# Design review: a minibinder against a bacterial nucleotidyltransferase

The target is a bacterial polymerase beta nucleotidyltransferase domain-containing protein, or possibly one domain of it.

Target sequence: MILFDETCLKRVARKYGLDLVVLFGSHARGRALARSDVDIAVRRQPGRIEPDSLKLEIAGALERAFPEAAEVDVAFLNEASSLLLFQVANTGRPLYERRPLLFWQFQSYAARRYDDDYKYRLRRDAYLERRVKLWSRTTARSSGRN

Starting 71-residue binder: MKLRELLERVERLIKKAEEKGASEETIERLELLRDEVKDALDRVGDDPSGAPAFVNFMQKQANELEREVEA

A model of the two together, with the target as the first chain:
């Protein structure tokens, strides 16, 4: 597991209203090579992560907590896709929780979001297949001499 | 596993954890798990295919918590 400055991390989390800071990806699974990039997911609550300058501030502050990392890549859970949420939930290790069990609750939410978005993707794919099939028949009739 | 079966399993685990004097954190996790399964039953019904990632996650959590209770 990569070394990090827990005191620094807690200070950053409190300063920026982060209720979760999660290590994920290869470092969370213990497969990272020394000095590889570190993937960190954060959630700000309450609040939003606007403007983009706030995101840069948070990322810069977090880098100080990982002095041995070559680069710290920060994902913001507040706006993450259901796929990214699910990846963080399944591979992640919480480094900071404002209250106990917030990461567990996040994992539950991510699983529900993944299932809900999968159902939406299936319906959308079926709709798009019908639209493409109809368009192909219309196009074929229109260009029938070709 | 059907969601009602999962709920019954979690309810049994809570009783066992209380009997064995499991940690407050372990019992709290089991109670949250129970509540999440109840909520899922209300929203998607008993069929696990309606919520496969959720059911898989909850089953894994139940397995982990069972090992903690049995240890």

The site was a mostly helical surface of the target, running from loop residue L101 through W104, S108 and R112 to D115 and K119, with F86 alongside. From binder helix 2, E28, R29 and L32 lay against target L101, while L32, L33 and E36 met W104. Binder E36 also hydrogen-bonded to S108 and formed a salt bridge with R112. In binder helix 3, the backbone of A53 and F54 hydrogen-bonded to target D115, and F57 and Q61 reached W104.

All structures and outcomes here were computed by a predictive model, and none has been verified experimentally. Mutations are always in the binder, and each variant was compared with the parent, the best design up to that point.

## 1. E36H, A51Y and P52R

This variant was far inferior by the score, and the model could not place it reliably. Histidine removed the negative charge facing target R112, while tyrosine and arginine put bulk where A51 and P52 had bordered target D115. Any of the three could have been responsible.

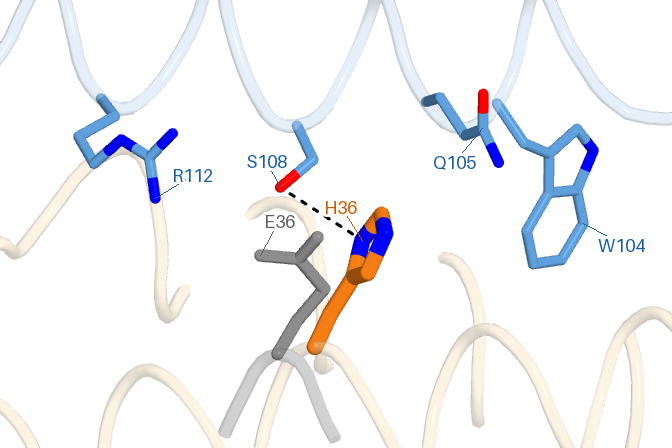
E36H near target W104, S108 and R112, with the old side chain gray, the new one orange and target residues blue. Each close-up shows one of several predicted models, with close polar atoms joined by dashes; the text counts only contacts that most of the models share.

## 2. L32Q and R43I

The score put this pair far below the parent, with no dependable binding geometry. R43I removed a positive charge near target R112, which might ease repulsion. L32Q, however, put a polar amide where leucine had covered target L101 and W104, making it the likelier liability.

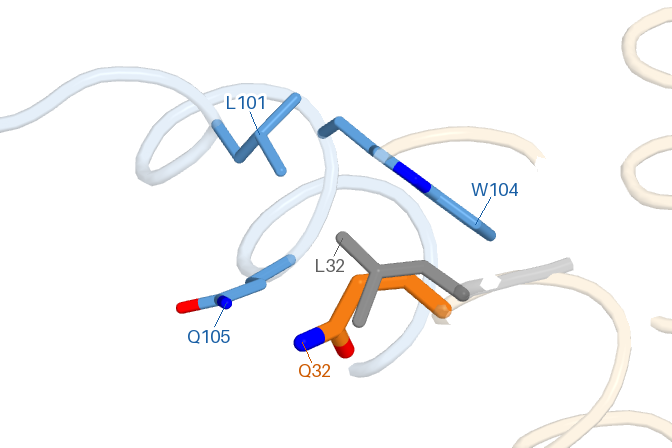
L32Q beside target L101, W104 and Q105.

## 3. E36T and A51L

The result was inferior by the score. Binder T36 still touched target W104, but the hydrogen bond to S108 and the salt bridge to R112 were gone. L51 leaned more firmly on target D115 than alanine had, which apparently did not make up for the lost polar bonds.

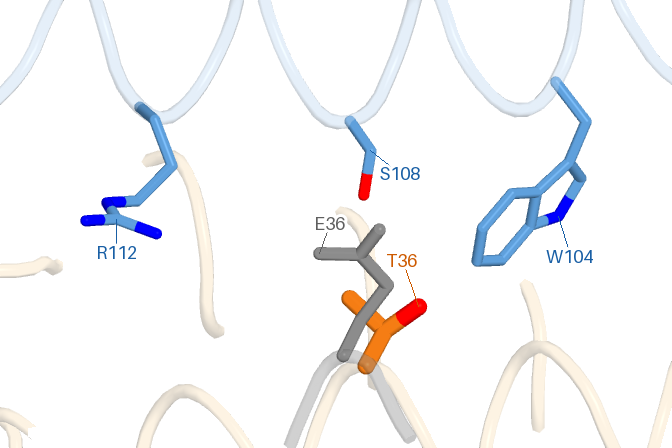
E36T with target W104, S108 and R112.

## 4. L32V and F57L

These mutations left the score about level, and the parent stayed. V32 only grazed target L101. F57 had spanned target W104, Q107 and S108, whereas L57 met Q107 and A111. Binder E36 lost touch with W104, and Q61 switched its hydrogen bond from W104 to Q107. Meanwhile binder R29 reached W104 and K60 hydrogen-bonded to target N90, so gains may have offset losses.

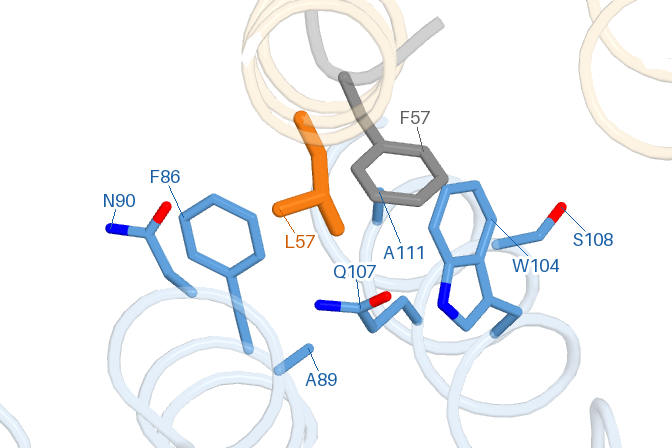
F57L among target W104, Q107, S108 and A111.

## 5. F57Q, M58H and Q61V

By the score, this variant was far inferior, and its placement was uncertain. It replaced the aromatic ring against target W104 with an amide, and the methionine against S108 with a polar ring. Valine also could not supply Q61's hydrogen bond to W104. The individual costs could not be separated.

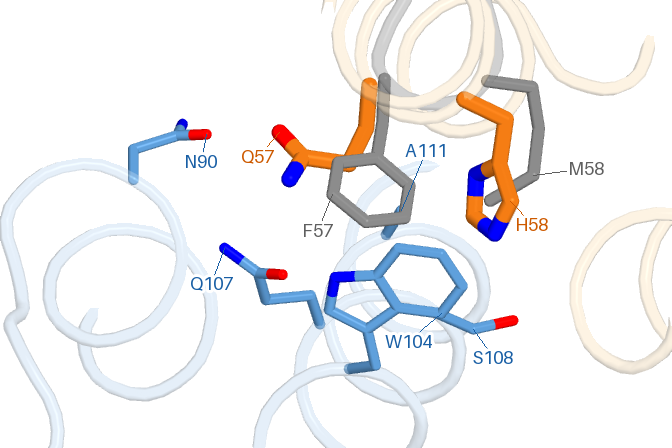
F57Q and M58H near target W104, Q107 and S108.

## 6. E36V and Q61L

This combination also proved far inferior, yielding no trustworthy complex. Both new side chains were hydrocarbons, unable to reproduce the parent's polar bonds to target S108, R112 and W104. That suggested that added hydrophobicity was a poor substitute for those bonds.

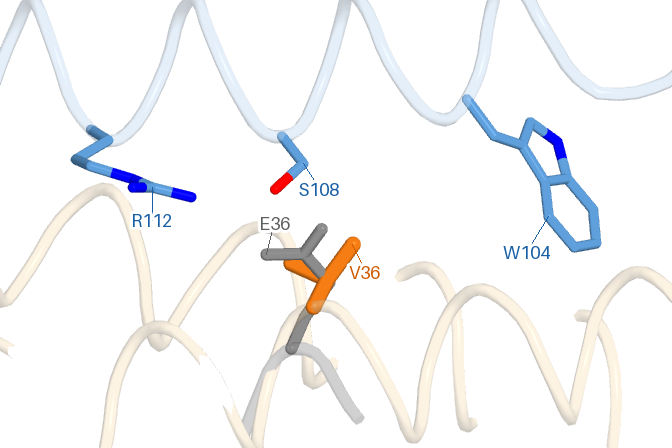
E36V facing target W104, S108 and R112.

## 7. L32F, E36Q and P52K

The variant scored far below the parent and had no well-defined position on the target. Glutamine kept glutamate's length but lacked the charge to pair with target R112. Phenylalanine could also have crowded target L101 and W104, and lysine removed a rigid proline beside D115.

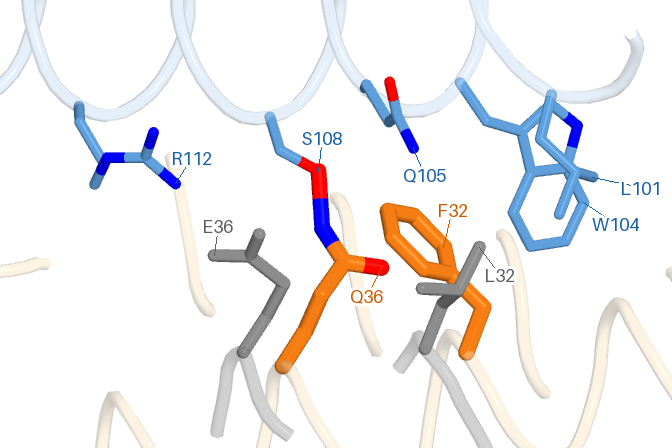
E36Q and L32F near target L101, W104, S108 and R112.

## 8. L33N and M58D

Far inferior by the score, this variant could not be positioned with confidence. Binder L33 had rested against target W104, and M58 against S108. Polar or charged replacements may have been costly to bury, or may have disturbed the binder's own helices.

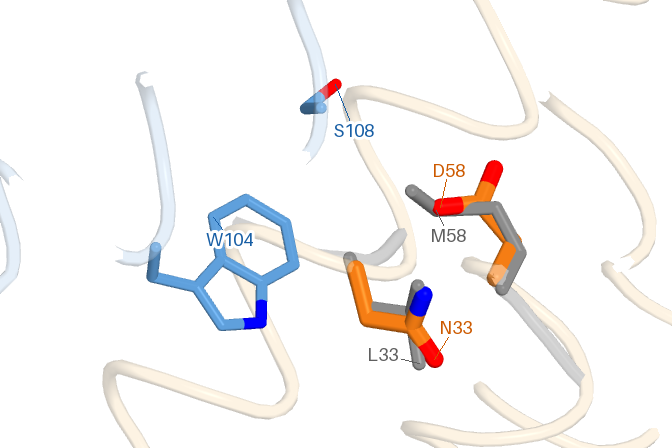
M58D and L33N near target W104 and S108, with the variant laid onto the parent's pose.

## 9. A51I, F54V and F57Y

The score judged this set inferior. I51 only brushed target D115 and K119. V54 kept the backbone bond to D115 and the contact with R112, and added A111. Y57 retained Q107 and S108 but lost W104, as did binder E36. The Q61 hydrogen bond and L32's contact with target L101 also disappeared. Looser packing around W104 was a plausible cause, although variant 4 had tolerated similar losses while gaining other contacts.

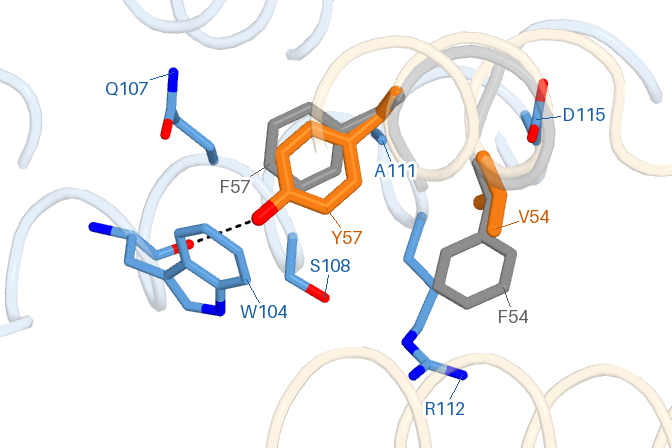
F57Y and F54V along target W104, Q107, R112 and D115.

## 10. A51P and A53P

The double proline variant was far inferior, with no reliable predicted arrangement. Binder A53 had nestled against target F86 and Y114 and made a backbone hydrogen bond to D115. Proline has no backbone NH to donate, so A53P probably broke that bond, though P51 could also have distorted the loop.

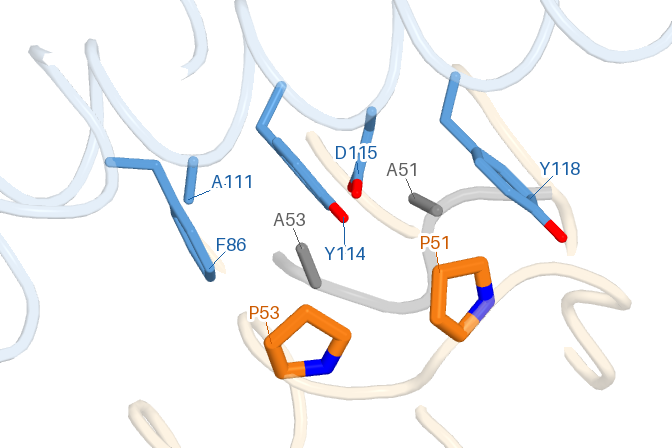
A53P and A51P near target F86, Y114 and D115.

## 11. K16E and P52S

This pair came out inferior by the score. Position 16, in helix 1, had no steady target contact before or after. S52 only skimmed target D115, where proline had packed, and binder L32 lost target L101. Proline may have steadied the start of helix 3, but an effect of the charge reversal could not be excluded.

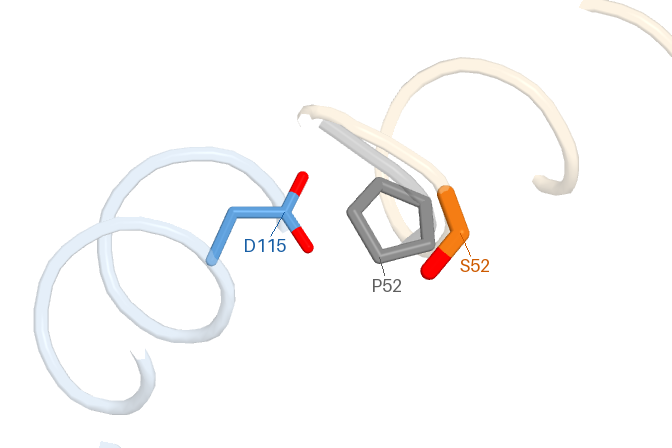
P52S beside target D115.

## 12. R29K and E36D

This variant was superior by the score and became the parent. K29 touched target L101 as arginine had. The shorter D36 gave up contact with target W104 but kept the S108 hydrogen bond and R112 salt bridge, while binder L32 lost L101. The contacts did not explain the gain, although aspartate may have held the same bonds with less flexibility.

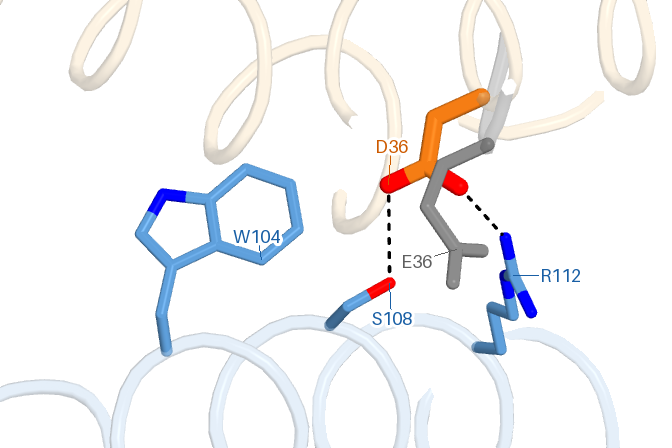
E36D with target W104, S108 and R112.

## 13. I14V and Q59F

The score was essentially unchanged, so neither mutation was kept. Position 14 in helix 1 and position 59 in helix 3 made no steady target contact with either the old or the new residues.

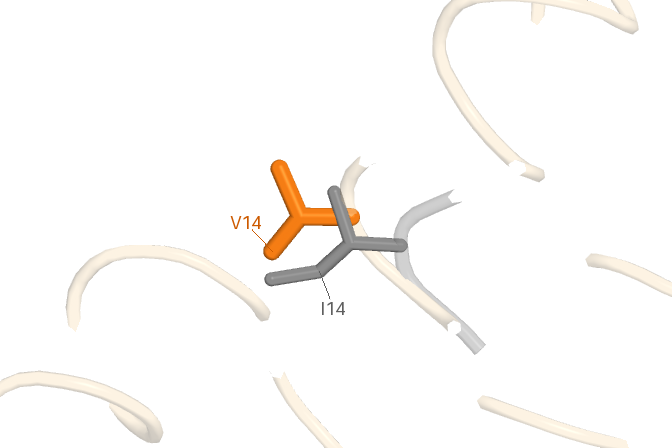
I14V, with no target residue close enough to be drawn.

## 14. D42A and V69I

This pair was roughly equivalent to the parent, which was retained. Removing a charge from helix 2 and enlarging a side chain late in helix 3 involved no lasting target contacts, consistent with the neutral result.

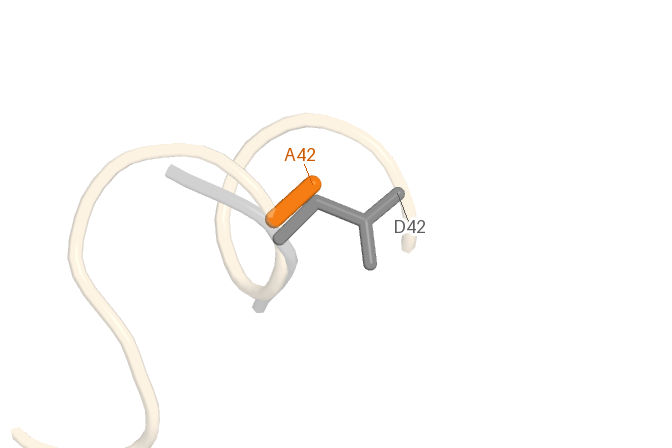
D42A, with no target residue near enough to show.

## 15. E28W and L32I

The outcome was inferior by the score. W28 still met target L101 and I32 still met W104, so the contacts offered no explanation. A bulky tryptophan or a beta-branched isoleucine may have suited helix 2 less well.

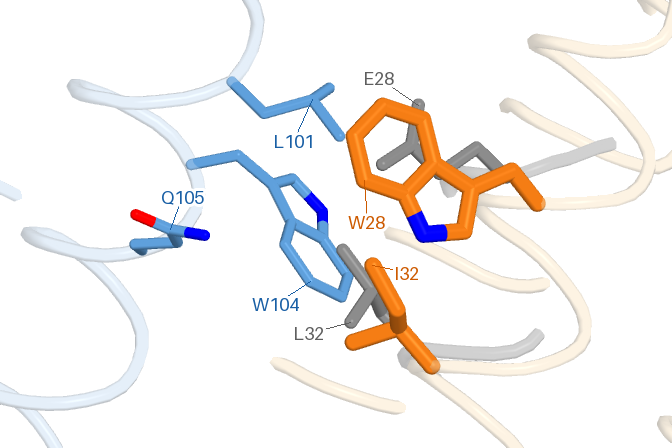
L32I and E28W beside target L101, W104 and Q105.

## 16. A22L and Q61N

The score rated this variant superior, and both mutations were carried forward. Loop position 22 remained without a steady target contact. N61 preserved glutamine's packing and hydrogen bond with target W104. The shorter amide may have fitted better, but unchanged contacts left the cause open.

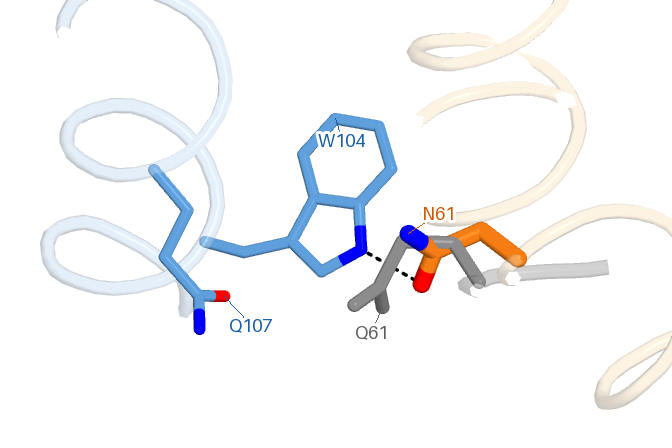
Q61N next to target W104 and Q107.

## 17. V44K, G50N and M58A

This variant was superior to its parent and replaced it. V44 had made no steady target contact, whereas K44 formed a salt bridge with target D116. N50 lost glycine's faint contact with target K119, and position 58, already disengaged in the parent, stayed so. Binder L32 gained target Q105. The new charge pair was the most apparent reason for the gain, though it was not tested alone.

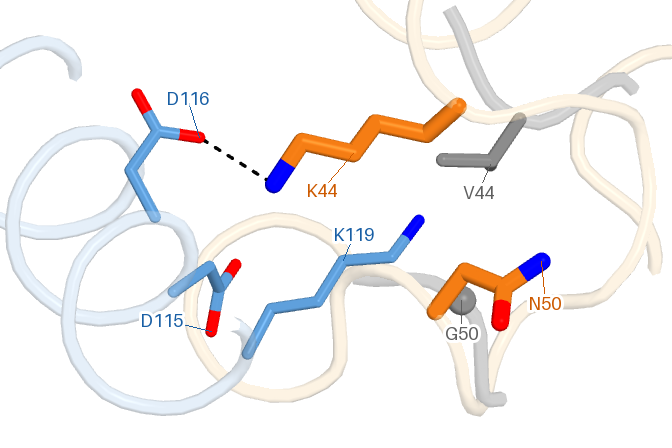
V44K and G50N near target D115, D116 and K119.

## The resulting design

The best design combined A22L, R29K, E36D, V44K, G50N, M58A and Q61N. It was far superior to the start by the score, with a confidently predicted interface.

Final sequence: MKLRELLERVERLIKKAEEKGLSEETIEKLELLRDDVKDALDRKGDDPSNAPAFVNFAQKNANELEREVEA

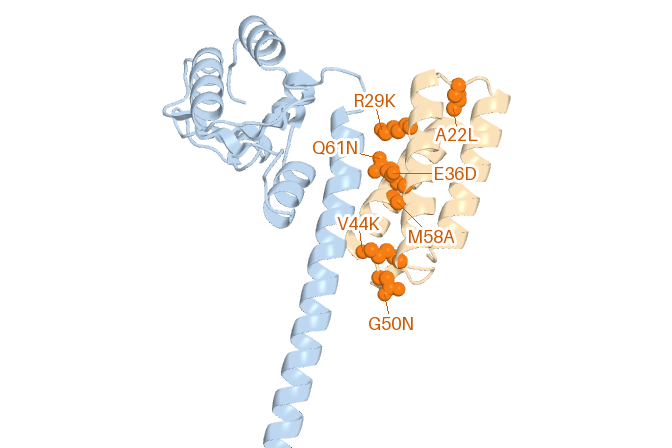
The final complex, with the target pale blue, the binder pale orange and side chains that differ from the start as orange spheres.

## What this target wants

Because mutations came in groups, these preferences are inferences. The predictions favor surrounding target W104 with leucines at binder positions 32 and 33, phenylalanine at 57 and a hydrogen-bonding amide at 61. Smaller hydrophobic residues at 32 and 57 were tolerated together, while long polar side chains at 25, 28 and 29 covered target L101.

They also favor complementary charges: an acid at binder 36 for target S108 and R112, and lysine at 44 for target D116. Every variant lacking the acid was inferior. At the start of helix 3, they favor keeping P52, a small A53 against target F86, A111 and Y114, and the backbone bonds from 53 and 54 to target D115.

The changes to avoid, on these predictions, are neutralizing position 36, placing polar side chains at 32, 33 or 57, making 61 hydrophobic, and putting proline at 53.